The target is the histidine kinase domain of the sensor protein LytS from Bacillus subtilis.

Target sequence: LELGEAELQSKLLKDAEIKALQAQVNPHFLFNAINTISALCRTDVEKTRKLLLQLSVYFRSNLQGARQLLIPLSKELNHLNAYLSLEQARFPGKYKIELNIDSRLEQIEIPPFVLQVLVENALRHAFPKKQDICKVTVCVLSDDASVYMKVADNGRGIPPDVLPELGKKPFPSKEGTGTALYNLNQRLIGLFGQQAALHISSEVHKGTEVSFQVPMQQ

Starting minibinder sequence: MKISFEEIEKRFEEFEKSLESGKETIKEELKKLIEIKEEILNNDEFNKEPYRKLVKKAKKELEKILKQ

Nothing here comes from an experiment: all structures and effects on binding are a model's predictions.

## Design 1: F5E

F5E is expected to hurt binding. In the binder's first helix, F5 rests against target L63 and R67, and with glutamate there the model cannot place the binder reliably. Although an acid could pair with R67, it probably makes a poor neighbor for the nonpolar L63. The starting design remains the parent, the best so far and the basis for the next substitution.

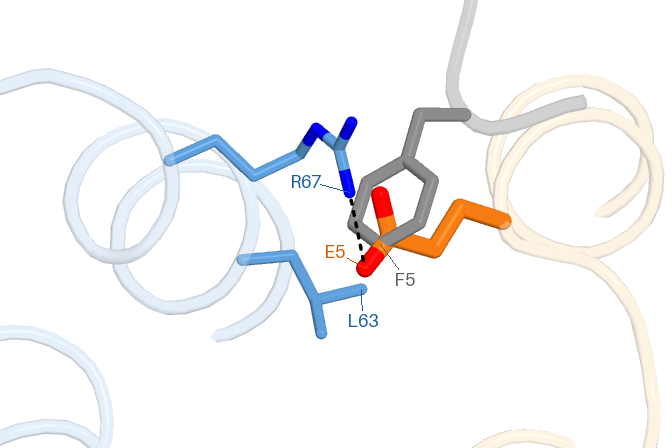
F5E beside target L63 and R67, with the old side chain in gray, the new one in orange and target residues in blue. Here and below, any dashes link polar atoms that lie close in one sampled model; some don't hold up in repeat predictions, and the text doesn't count them.

## Design 2: E16L+L19E+I65W

With E16L+L19E+I65W, computed binding goes down sharply. In the parent, E16 hydrogen-bonds to target S56 and forms a salt bridge with R60, L19 lies against target L52 and L53, and I65 touches target S38. The variant has no dependable structure. Plausibly it loses polar bonds while putting a charge against leucines, but the three effects cannot be separated. None of the substitutions is kept.

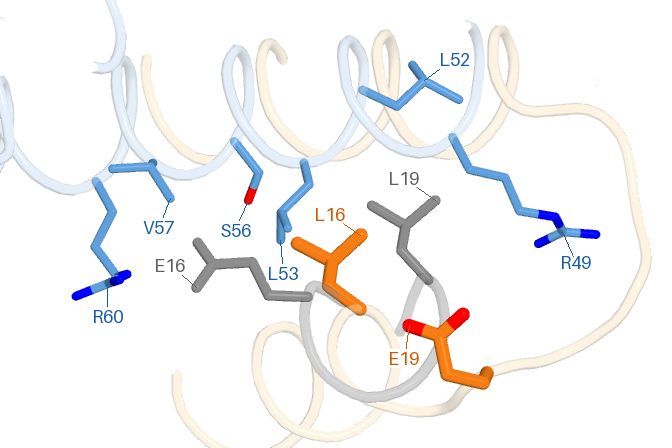
E16L and L19E laid onto the parent's pose, near target L52, L53, S56 and R60.

## Design 3: E9Y

E9Y is predicted to stabilize the complex greatly. Binder E9, in helix 1, lies against target R60 and Q64 without forming a salt bridge. Tyrosine keeps both contacts and adds a hydrogen bond to R60, and its ring probably offers these long side chains a broader surface. Elsewhere, binder I65 gains target I34, while binder L54 leaves target P27. This becomes the parent.

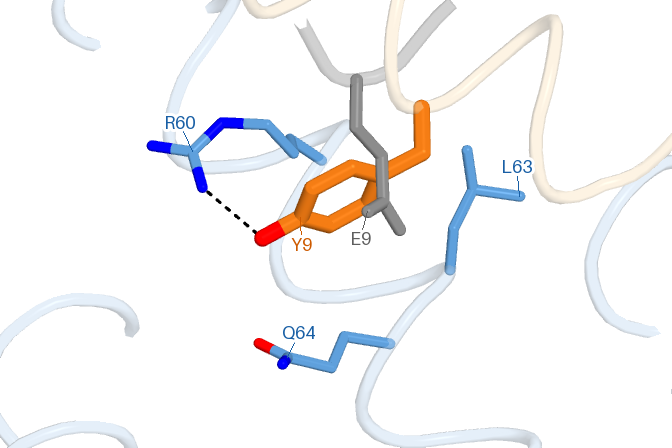
E9Y with target R60, L63 and Q64.

## Design 4: L19H+E20Y+E24H

L19H+E20Y+E24H is much less likely to bind, by the model. Binder H19 hydrogen-bonds to target R49 but gives up the leucine's contact with target L52. Binder Y20 finds no lasting partner, and H24, in a loop, preserves the backbone hydrogen bond to target R49. Poorer nonpolar packing at position 19 is a plausible cause, though it is not isolated. The parent stays.

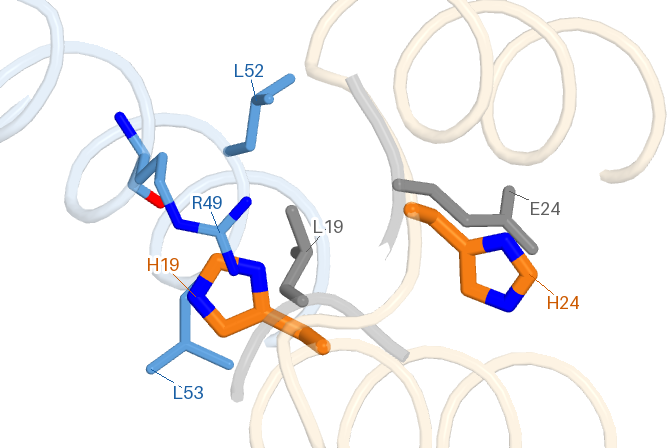
L19H and E24H near target R49, L52 and L53.

## Design 5: E61R

Computed binding goes down with E61R. In helix 3, binder E61 lies against target F31, whereas arginine touches target I34 and hydrogen-bonds to N35 and S38. Binder I65 meanwhile loses target I34. The new bonds apparently do not repay the rearranged packing, and the parent is unchanged.

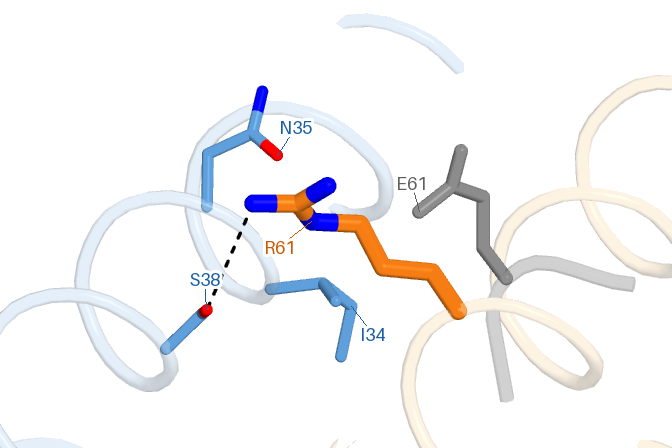
E61R with target I34, N35 and S38, the parent laid onto the new pose.

## Design 6: F5H+Y9Q+F12L

F5H+Y9Q+F12L is predicted to destabilize the complex severely. Along helix 1, H5 adds a hydrogen bond to the backbone of target L63, but Q9 loses the one to target R60. Binder L12 keeps target F59 and R60 while no longer reaching S56 or L63. Shrinking three large aromatic side chains probably leaves this face poorly filled. The design is dropped.

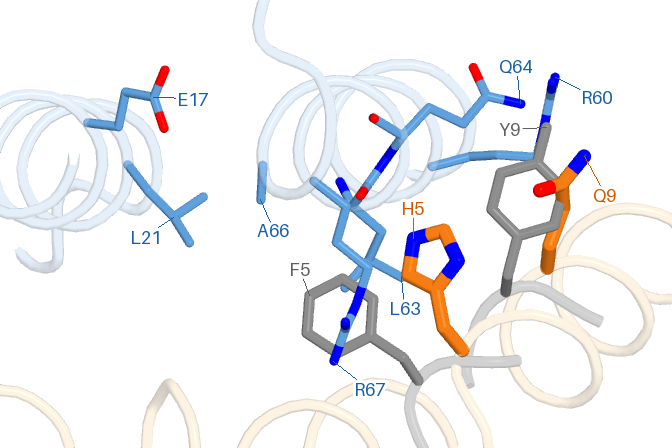
F5H and Y9Q among target residues including R60, L63, Q64 and R67.

## Design 7: F5Y+Y9M+F15I

F5Y+Y9M+F15I is expected to hurt considerably. Binder Y5 still meets target L63 and R67, but M9 lacks the hydrogen bond to target R60, and I15 only grazes target S56, where F15 had packed. Binder F12 and E13 also lose contacts. Helix 1 seems less well seated, with no single substitution clearly responsible, and the parent stands.

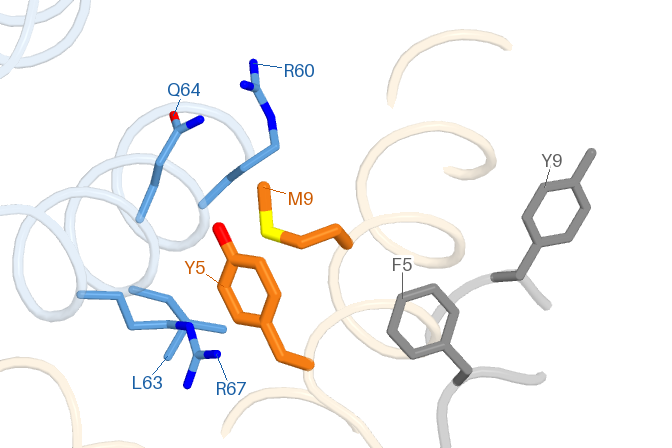
F5Y and Y9M with target R60, L63, Q64 and R67, the parent laid onto the new pose.

## Design 8: F5Y+E13D+E16L

By the model, F5Y+E13D+E16L is far less likely to bind. In the parent, E13 touches target R60, and E16 bonds to target S56 and R60. Aspartate has less reach, and leucine can make neither bond. That may explain the loss, but the variant's placement is too uncertain to tell. It is discarded.

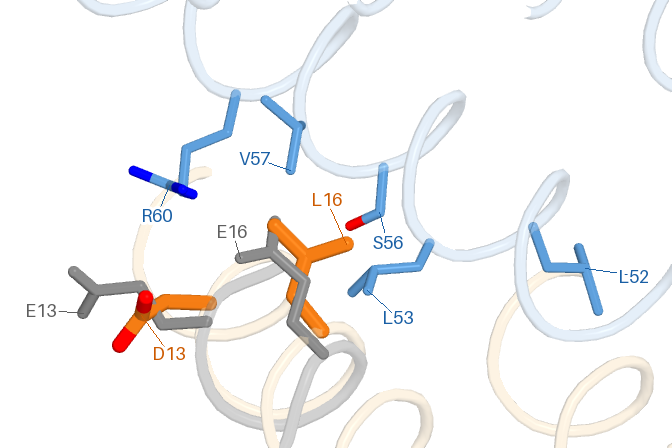
E16L and E13D laid onto the parent's pose, near target L53, S56, V57 and R60.

## Design 9: K37F+L54I+E61R

K37F+L54I+E61R is expected to help. In helix 2, F37 gives up the lysine's hydrogen bonds to target Q24 and sets an aromatic ring against target F59. In helix 3, I54 meets target V25 and P27, whereas L54 had no lasting contact. The binder shifts, bringing its I40 to target F59 and its E45 to target R67.

Unlike in design 5, binder R61 stays on target F31, so its effect may depend on its surroundings. Better nonpolar matching could explain the gain, but the credit belongs to the set. All three enter the parent.

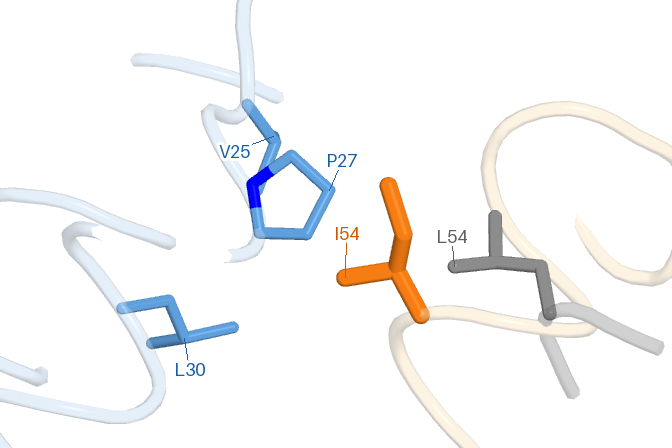
L54I with target V25, P27 and L30, the previous parent laid onto the new pose.

## Design 10: F15N

F15N sends computed binding steeply down. Binder F15 lies against target S56, while the smaller, polar asparagine holds no contact. The binder moves, and its F5 loses target L63, Q64 and R67. This suggests that the ring helps position the whole first helix, despite its modest direct contact. The parent keeps F15.

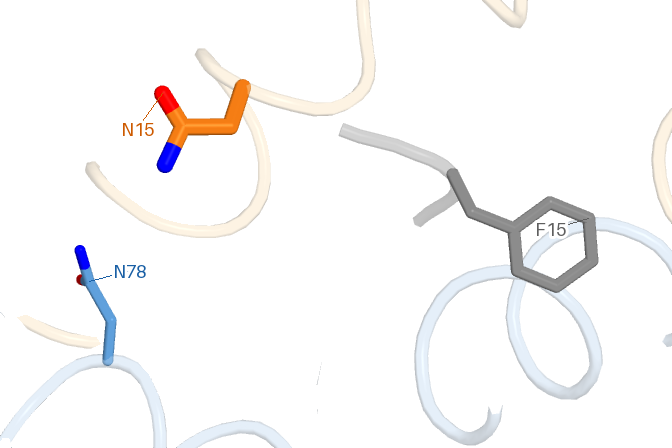
F15N with target N78, the parent laid onto the new pose.

## Design 11: F5Y+K48D+K57E

F5Y+K48D+K57E is predicted to destabilize the complex. Binder Y5 keeps target L63 and R67 but loses Q64. In a binder loop, D48 only brushes target A23 and A66, and in helix 3, E57 stays on target F31. The salt bridge from binder E6 to target R67 disappears, as does the packing of binder I40. These indirect losses may matter, but cannot be traced to one substitution. None is retained.

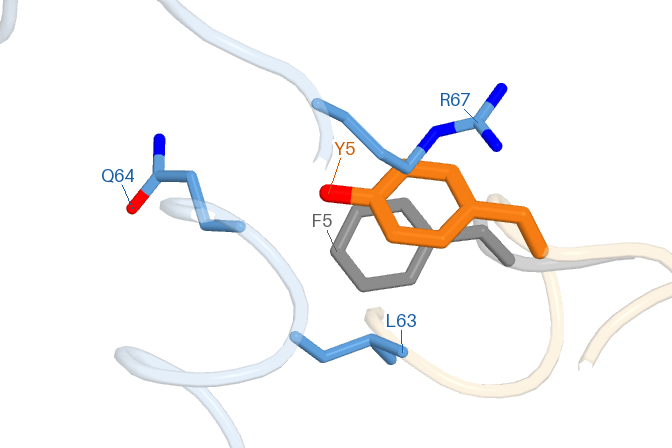
F5Y beside target L63, Q64 and R67.

## Design 12: F12D

The model makes F12D less likely to bind. Binder F12 spans target S56, F59 and R60, and the short, charged aspartate holds none of them, even with an arginine available. The binder shifts and its F5 loses its contacts too. This site appears to need bulk more than a complementary charge, and F12 stays.

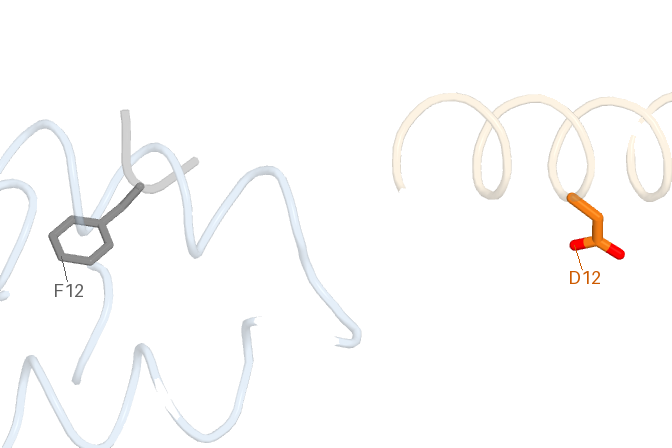
F12D, with the parent laid onto the new pose and no target residue close enough to draw.

## Design 13: A58M

Computed binding goes up with A58M. In helix 3, alanine reaches only target L30, while methionine extends to I34 and F59 as well. Its flexible, nonpolar side chain probably fills space that alanine leaves empty. Binder R61 also gains target I34, and the binder's own L30 meets target L52. This design becomes the parent.

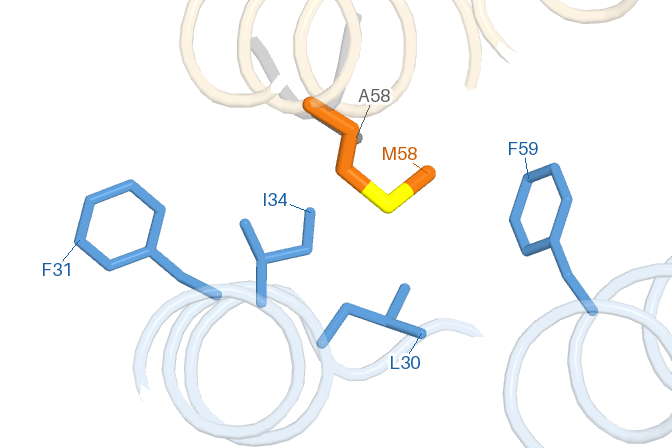
A58M among target L30, F31, I34 and F59.

## Design 14: I40A

I40A is expected to hurt. From helix 2, isoleucine covers target F59 and L63, and alanine maintains neither contact. A salt bridge appears between binder E13 and target R60, but seemingly cannot make up for the missing hydrophobic packing. I40 is retained.

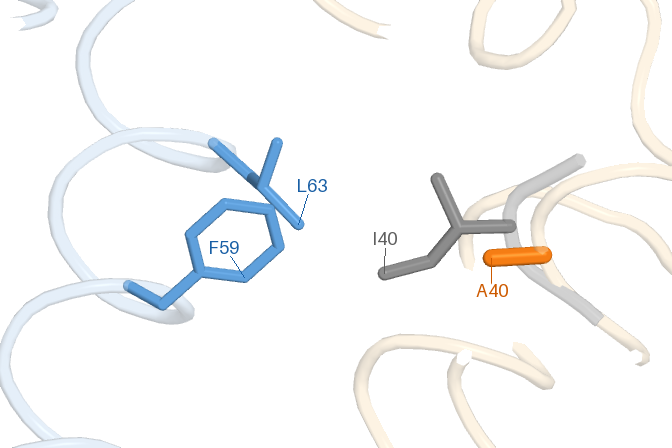
I40A with target F59 and L63.

## Design 15: L19I

L19I leaves computed binding essentially unchanged. Both side chains reach from helix 1 to target R49, L52 and L53, suggesting that this patch accepts either branching pattern. Binder R61 loses target I34 at no evident cost. The parent keeps L19.

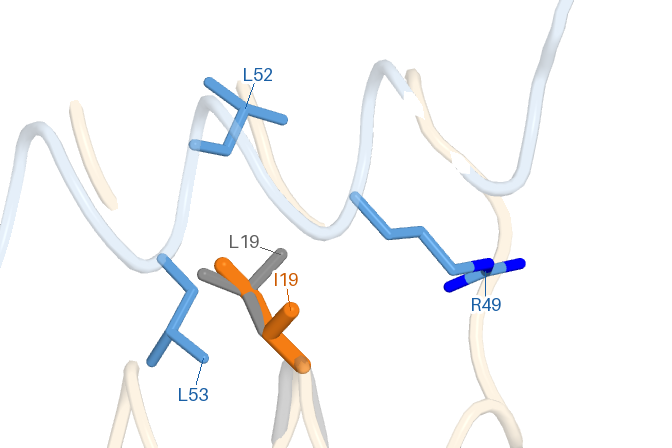
L19I with target R49, L52 and L53.

## What the predictions favor

The best overall is design 13, which carries E9Y+K37F+L54I+A58M+E61R and is predicted to bind far better than the start, with a confidently modelled interface.

Final sequence: MKISFEEIYKRFEEFEKSLESGKETIKEELKKLIEIFEEILNNDEFNKEPYRKIVKKMKKRLEKILKQ

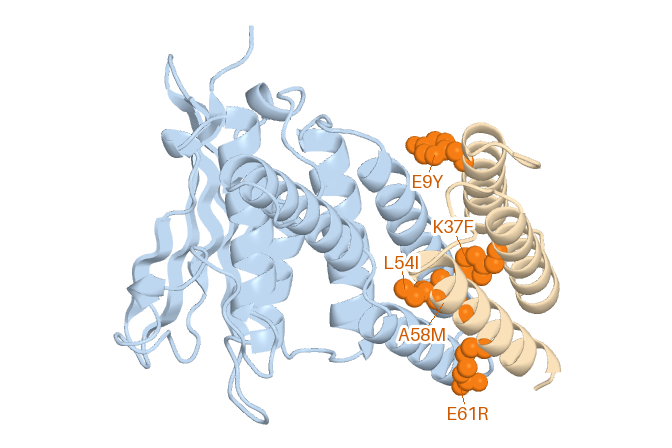
The final complex, with the target in pale blue, the binder in pale orange and side chains that differ from the start as orange spheres.

On binder helix 1, the predictions favor aromatic side chains along the target helix from S56 to R67: phenylalanine at 5, 12 and 15, and at 9 a tyrosine that both packs and hydrogen-bonds. Position 19 suits leucine or isoleucine. Glutamate at 16 bonds to target S56 and R60 and seems worth keeping, though it is replaced only in combinations.

On helices 2 and 3, they favor nonpolar side chains with enough reach: isoleucine at 40 for target F59 and L63, and methionine at 58 for target L30, I34 and F59. Binder F37, I54 and R61 are supported only as a group.

The predictions argue against acids at 5 or 12, asparagine at 15 and alanine at 40, and against assuming that a new hydrogen bond or salt bridge will repay lost packing.